# Swapping side chains on a nanobody against a bacterial thioesterase

The target is a thioesterase from Robbsia andropogonis, or possibly one domain of it, and the binder is a 125-residue nanobody.

Target sequence: MDAYGHVNNSMYFVYMDQLRILWLESLGLQRPVGQGPAVVNAFMNYRRQLIYPADIICTLYAKPPGRSSMNTRFDVRRQDQPDVVVSDGGATVVWTDYALGQSVPLPDALRARLPAPLA

Starting nanobody: QVQLVESGGGSVQAGGSLRLSCAASGQTYRIVAMGWFRQAPGKEREGVAALRIRTGSTYYADSVKGRFTVSLDNAKNTVYLQMNSLKPEDTALYYCAATGLRIGGGYVTLNTRYWGQGTQVTVSA

The site combines a helical face, including target L19, L22, W23, E25 and S26, with a strand running from I56 to A62. Target A54, D55 and Q79 lie in nearby loops, and R113 in another helix. Both chains are numbered sequentially, without an antibody numbering scheme.

The starting nanobody lays its CDR3 along that strand, pairing backbone to backbone, while its R54 reaches from CDR2 to form a salt bridge with target E25. Every structure and binding outcome here is computed, and nothing has been measured. Each mutant is built on the best design so far, called the parent, and compared with it. Swaps always refer to nanobody residues.

## 1. I103V

True or false: the I103V mutant would outperform the parent in binding the target. False, the two are predicted to tie.

In CDR3, I103 only grazes target W23, S26 and R113. Valine, one carbon smaller, packs against W23. Exchanging one branched hydrophobic side chain for another seems to matter little here, and the parent stays.

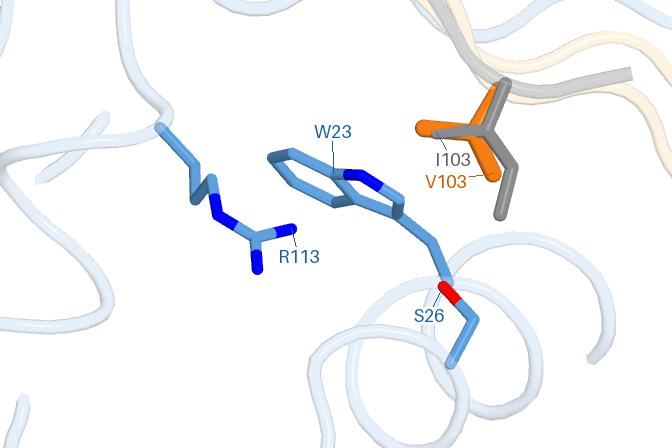
I103V near target W23, S26 and R113, with the old side chain in gray, the new one in orange and target residues in blue. Dashes in these pictures mark polar contacts in a single prediction; the description keeps to bonds found in a majority of the models.

## 2. Y59R

Judge the Y59R mutant: does binding to the target drop? No, it holds steady in the prediction.

Nanobody Y59, in CDR2, just brushes target Y4. Arginine finds no lasting partner, and although the pose shifts, the mutant gains no advantage. There is probably little to lose at such a peripheral position. The swap is not kept.

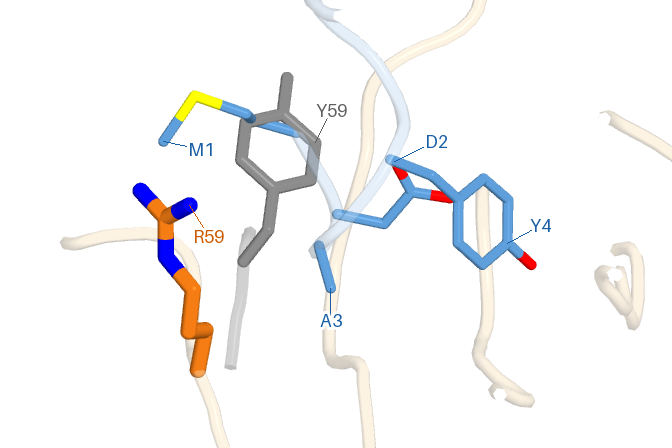
Y59R with target M1, D2, A3 and Y4.

## 3. V108A/T112N

How does V108A/T112N change affinity for the target? It probably raises it, according to the prediction, and this mutant becomes the parent.

Both positions are in CDR3. V108 packs against target L19, W23 and L60. Alanine gives up the L60 packing but keeps the rest, along with the backbone hydrogen bond to L60. T112 already holds target I56 through packing and hydrogen bonds. Asparagine preserves these and adds hydrogen bonds to target Q79 and the A54 backbone, plus packing on D55.

Elsewhere, nanobody I103 settles against target S26 and nanobody W115 against D55, while T109 loses its hydrogen bond to target T59. An amide can both donate and accept hydrogen bonds, which plausibly suits this polar corner, but the swaps arrive together and neither can take the credit alone.

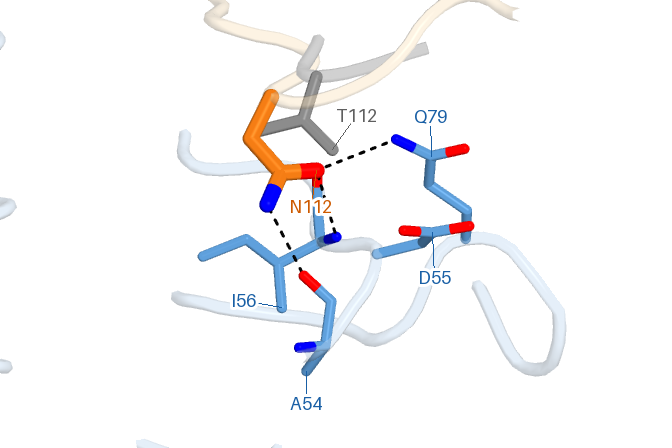
T112N with target A54, D55, I56 and Q79.

## 4. N111V

True or false: the N111V mutant would bind the target better than the parent does. True, it is predicted to, and the swap is carried forward.

N111 in CDR3 makes only glancing contact with target I56, I57 and Q79, whereas valine packs against I57 and Q79. Valine also favors an extended backbone, so it may suit both its hydrophobic neighbor and the strand pairing.

The pose shifts as well. Nanobody T109 regains its bond to target T59, but R54 loses target E25, G106 loses its backbone bond to target R113, and A108 slips off target W23. The design improves despite these losses.

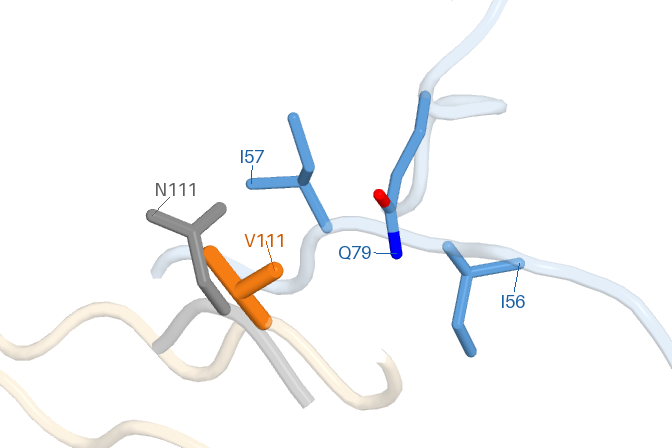
N111V with target I56, I57 and Q79.

## 5. V111R/N112D

Judge V111R/N112D: does binding drop? Yes, predicted binding falls sharply, and the parent stays.

Arginine at 111 hydrogen-bonds to target Q79 but abandons the packing valine makes with I57. Aspartate at 112 keeps its backbone pairing and packing with target I56, yet loses the other links to A54, D55 and Q79. Unlike asparagine, a charged aspartate cannot donate a side-chain hydrogen bond, and it puts negative charge near target D55. Either swap could be responsible.

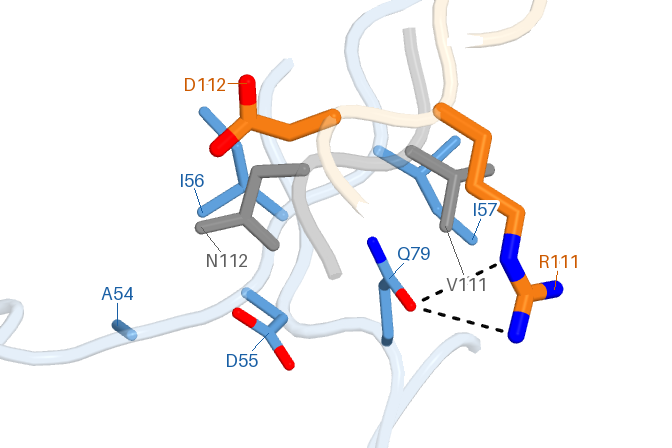
V111R/N112D with target A54, D55, I56, I57 and Q79.

## 6. R30I/I103V

What does R30I/I103V do to affinity? It probably raises the modelled affinity, and both swaps pass into the new parent.

R30 in CDR1 barely reaches target L22, and isoleucine makes no steady contact. I103, which by now packs against target L22, W23 and S26, keeps only S26 as valine. Meanwhile, nanobody R54 recovers its salt bridge to target E25, A108 returns to target W23, and T109 lets go of target T59.

The contacts at the swapped positions don't explain the gain. I103V alone ties in mutant 1, but on a different parent, so that doesn't establish R30I as the cause.

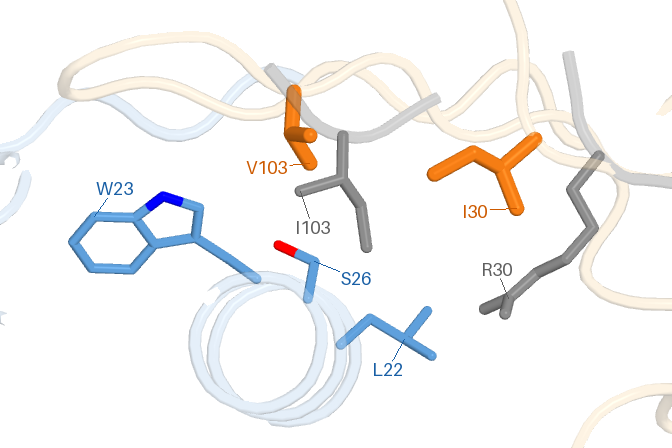
R30I/I103V with target L22, W23 and S26.

## 7. Y107M/A108I

True or false: Y107M/A108I would outperform the parent. False, it is predicted to bind less well, and is set aside.

In CDR3, Y107 rests on target Y61, and methionine touches both Y61 and T59. Isoleucine at 108 keeps alanine's contacts and adds packing with target L22 and L60. Extra contact is evidently no guarantee of a better fit. A bulky side chain may crowd the space between helix and strand, though losing the aromatic ring at 107 could also contribute.

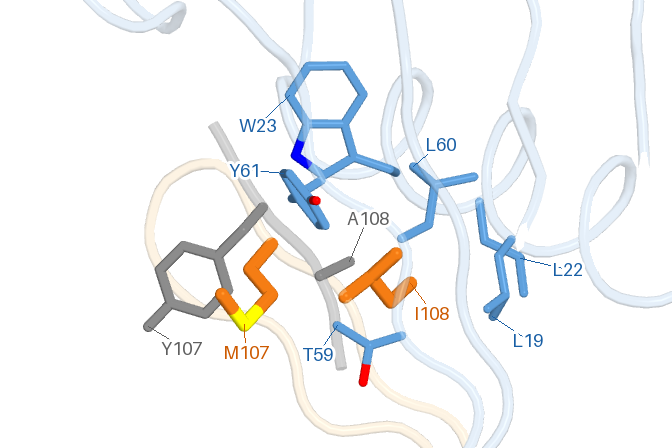
Y107M/A108I with target L19, L22, W23, T59, L60 and Y61.

## 8. G106Y/R113K

Does binding drop with G106Y/R113K? Yes, the prediction shows a large drop, so neither CDR3 swap is kept.

Tyrosine retains the backbone bond from G106 to target A62 and adds packing against target R113, L114 and P115. Lysine at nanobody position 113 keeps the backbone bond to target Q79 but loses arginine's packing on D55. Nanobody A108 also leaves target L19, and V103 moves from target S26 to W23. The loop may need glycine's flexibility, although the lysine's effect can't be separated out.

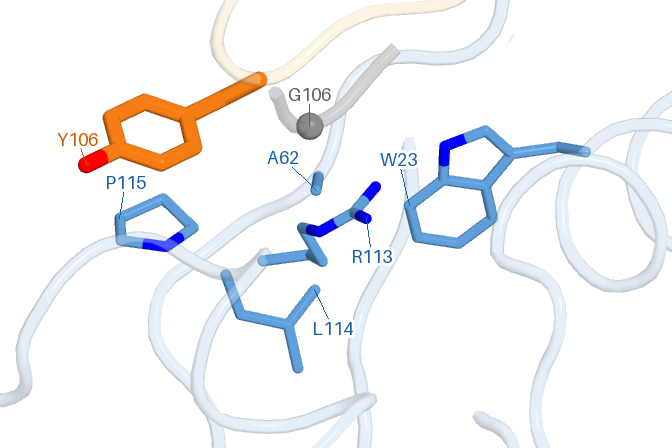
G106Y with target W23, A62, R113, L114 and P115.

## 9. G104L

How does G104L change affinity? It probably leaves predicted affinity unchanged, and the parent stays.

G104 in CDR3 skims target W23, and leucine finds nothing steady to hold. Its neighbors adjust: nanobody V103 trades target S26 for W23, the G105 backbone bonds to W23, and nanobody V32 meets target L22. The loop seems able to accommodate a side chain here without profiting from it.

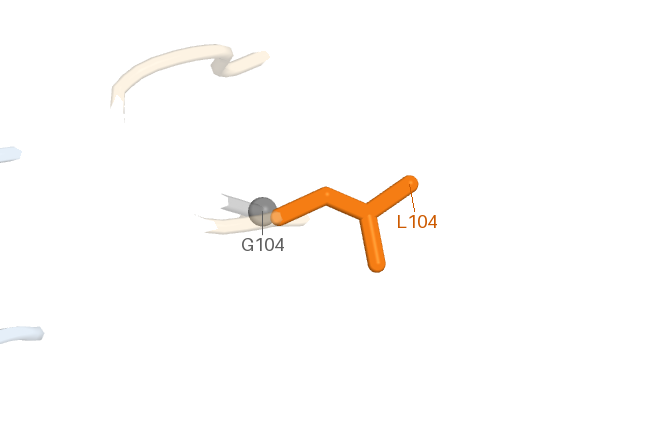
G104L, with no target residue close enough to be drawn.

## 10. R54K

True or false: R54K would beat the parent at binding the target. False, the prediction has them level, so arginine stays.

Lysine forms the same salt bridge from CDR2 to target E25. Both side chains are long and positively charged, and either appears adequate for reaching this glutamate.

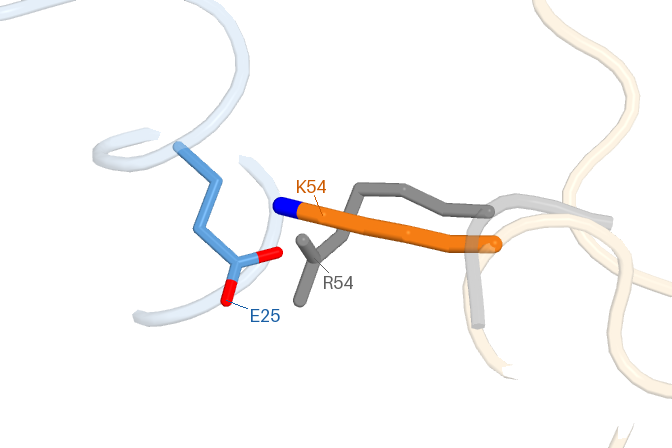
R54K with target E25.

## 11. L101W/G106D

Judge L101W/G106D: does binding drop? Yes, it is predicted to drop steeply, and the mutant is discarded.

L101 in CDR3 packs against target L22, and tryptophan extends that contact to Q18. Aspartate at 106 keeps the backbone bond to target A62 and touches P115. A few contacts appear elsewhere, including nanobody L110 against target Y15, but the salt bridge to target E25 disappears. The large ring could be displacing the loop, or replacing glycine could be straining it.

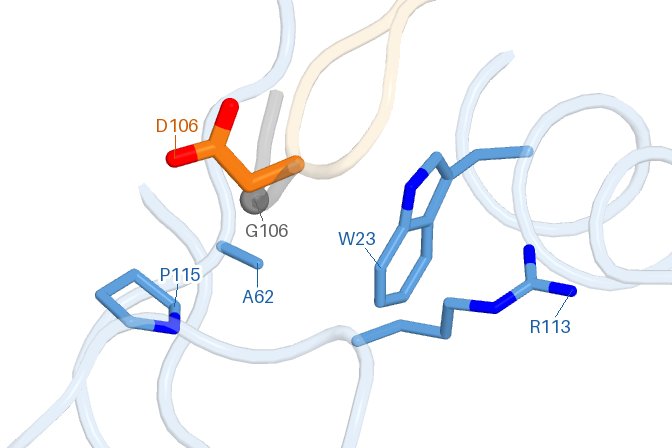
G106D with target W23, A62, R113 and P115.

## 12. T109N

What happens to affinity with T109N? It probably falls a long way, as the prediction no longer places the nanobody with confidence. The parent stays.

T109 in CDR3 only lightly touches target I57, C58 and T59, so its contacts don't account for such a loss. One possibility is backbone shape. Threonine, branched close to the backbone, favors a strand more than asparagine does, and it sits between A108 and L110, which both pair with the target strand.

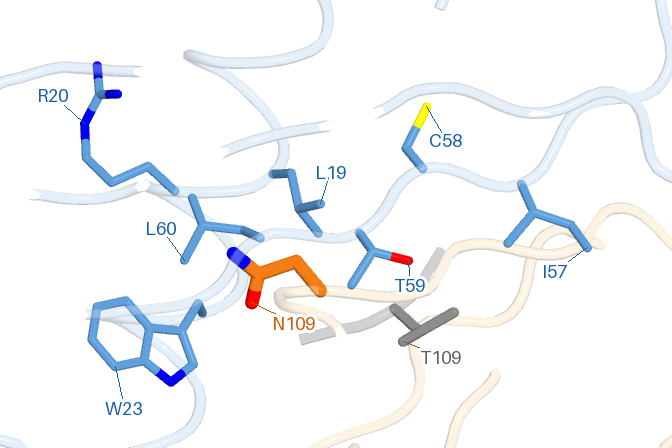
T109N laid onto the parent's pose, with target L19, R20, W23 and I57 through L60.

## 13. V103Q/N112W

True or false: V103Q/N112W would outperform the parent. False, it is predicted to do far worse, and is not kept.

In the parent, V103 rests on target S26, and N112 hydrogen-bonds to target A54, I56 and Q79. The mutant has no reliable pose from which to read new contacts. Tryptophan is probably too large to reproduce asparagine's network, though a longer, polar side chain at 103 may share the blame.

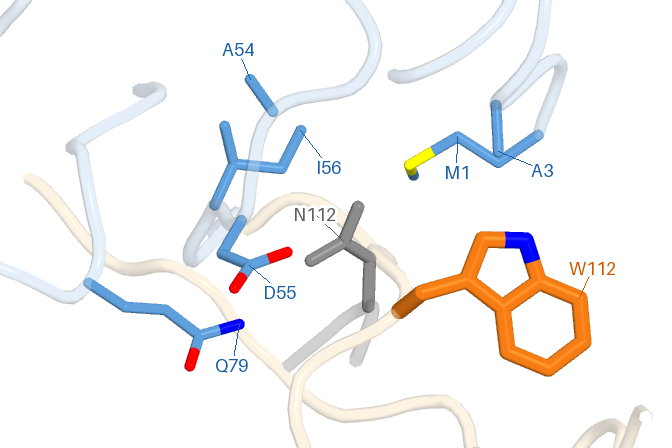
N112W laid onto the parent's pose, with target residues including A54, D55, I56 and Q79.

## 14. G105L/G106N

Does G105L/G106N make binding drop? Yes, predicted binding is weaker, and both glycines stay.

CDR3 position 105 hardly touches target R113, whether as glycine or leucine. Asparagine at 106 keeps the backbone pairing with target A62, adds another hydrogen bond to that backbone and packs on P115. Nanobody T109 also regains target T59. These additions don't explain a decline, so the cost may lie in how the loop bends without its glycines.

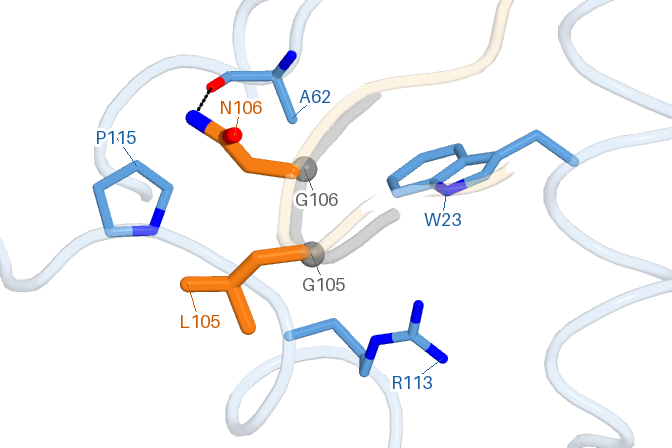
G105L/G106N with target W23, A62, R113 and P115.

## 15. L101D

How does L101D change affinity? It probably lowers it greatly, with no dependable pose in the prediction. Leucine stays.

L101 normally lies against target L22, one leucine on another. Aspartate brings a charge to that greasy surface, where giving up its surrounding water would be costly. Because this swap comes alone, it is good evidence that the position matters, most likely as a hydrophobic contact.

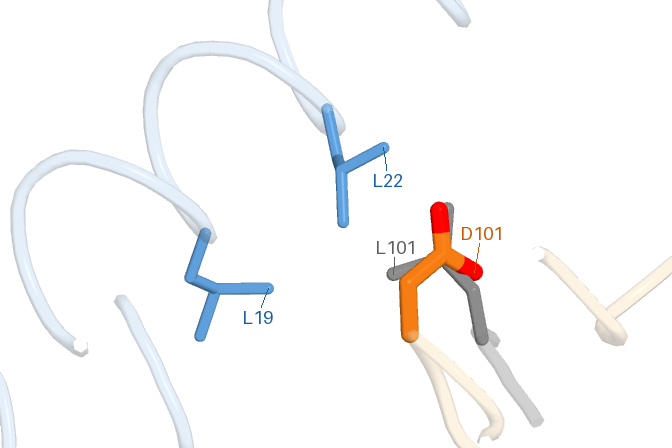
L101D laid onto the parent's pose, with target L19 and L22.

## 16. Y107K

True or false: Y107K would bind better than the parent. False, the two are expected to tie, and the parent stays.

Lysine keeps tyrosine's contact with target Y61 and adds T59, perhaps using the hydrocarbon part of its side chain. Nanobody V103 also picks up target W23. An aromatic ring seems optional at 107, which points suspicion toward A108I in mutant 7 without proving the case.

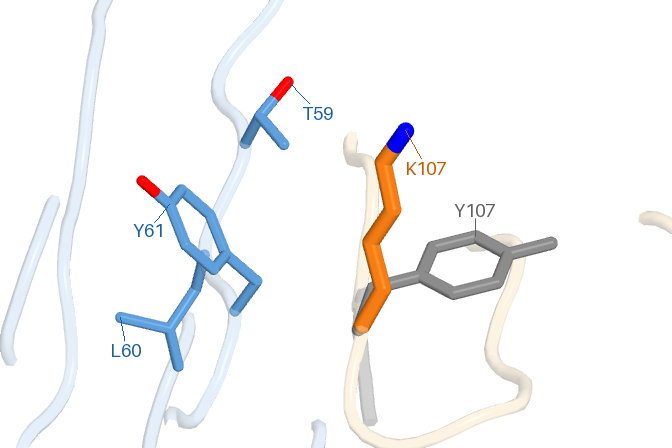
Y107K with target T59, L60 and Y61.

## 17. G106W/N112Y

Judge G106W/N112Y: does binding drop? Yes, predicted binding collapses, and the mutant is not kept.

In the parent, G106 pairs with target A62 at one end of the strand, while N112 bonds to target A54, I56 and Q79 at the other. With large rings at both positions, no trustworthy pose emerges. Crowding at either end could plausibly disrupt the pairing.

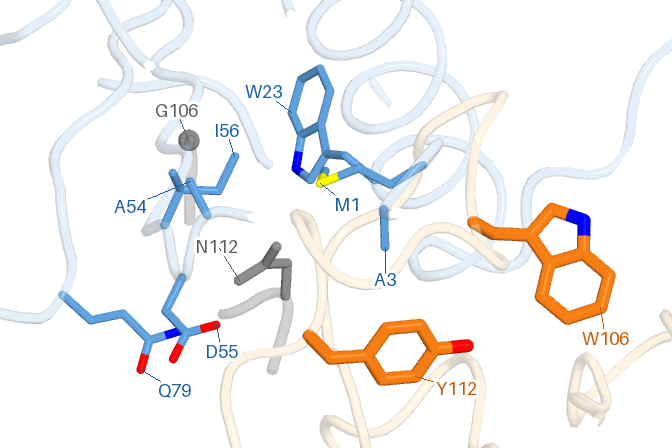
G106W/N112Y laid onto the parent's pose, with target residues including W23, A54, D55, I56 and Q79.

## The best design and what the target wants

The best design is mutant 6, which carries R30I/I103V/V108A/N111V/T112N. It is predicted to bind far better than the starting nanobody, with a confidently modelled interface.

Final nanobody: QVQLVESGGGSVQAGGSLRLSCAASGQTYIIVAMGWFRQAPGKEREGVAALRIRTGSTYYADSVKGRFTVSLDNAKNTVYLQMNSLKPEDTALYYCAATGLRVGGGYATLVNRYWGQGTQVTVSA

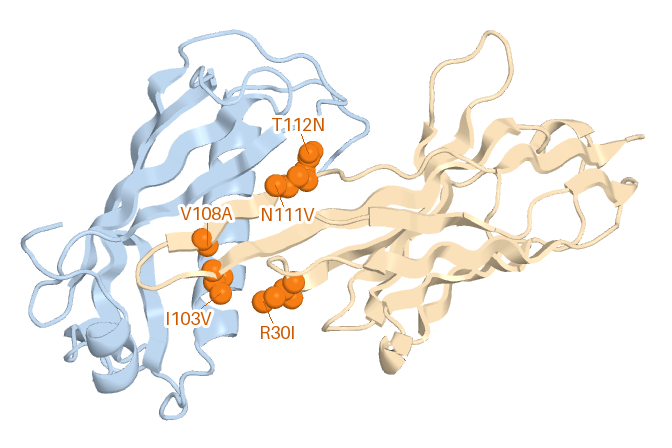
The final complex, with the target in pale blue, the nanobody in pale orange and side chains that differ from the start as orange spheres.

The predictions favor a CDR3 that runs along the target strand, with the backbones of nanobody G106, A108, L110 and N112 pairing with target A62, L60, C58 and I56, respectively. Within that stretch, they favor threonine at 109, valine at 111 and a small hydrophobic side chain at 108, facing target L19 and W23. Asparagine at 112 supplies a compact amide for target A54, I56 and Q79, while nanobody R113 and W115 meet target D55.

Against the helix, the preference is for leucine at nanobody position 101, beside target L22. Valine at 103 rests on target S26, and either arginine or lysine at 54 can reach target E25. Nanobody positions 59, 104 and 107 tolerate the single swaps tried, with no predicted gain.

The clearest things to avoid are aspartate at 101 and asparagine at 109, each heavily penalized on its own. Every mutant replacing G106 or N112 also fares worse, as does the one with isoleucine at 108, though these changes always come with a second swap. Overall, the predictions favor compact side chains that preserve the strand pairing over bulkier ones that simply touch more of the target.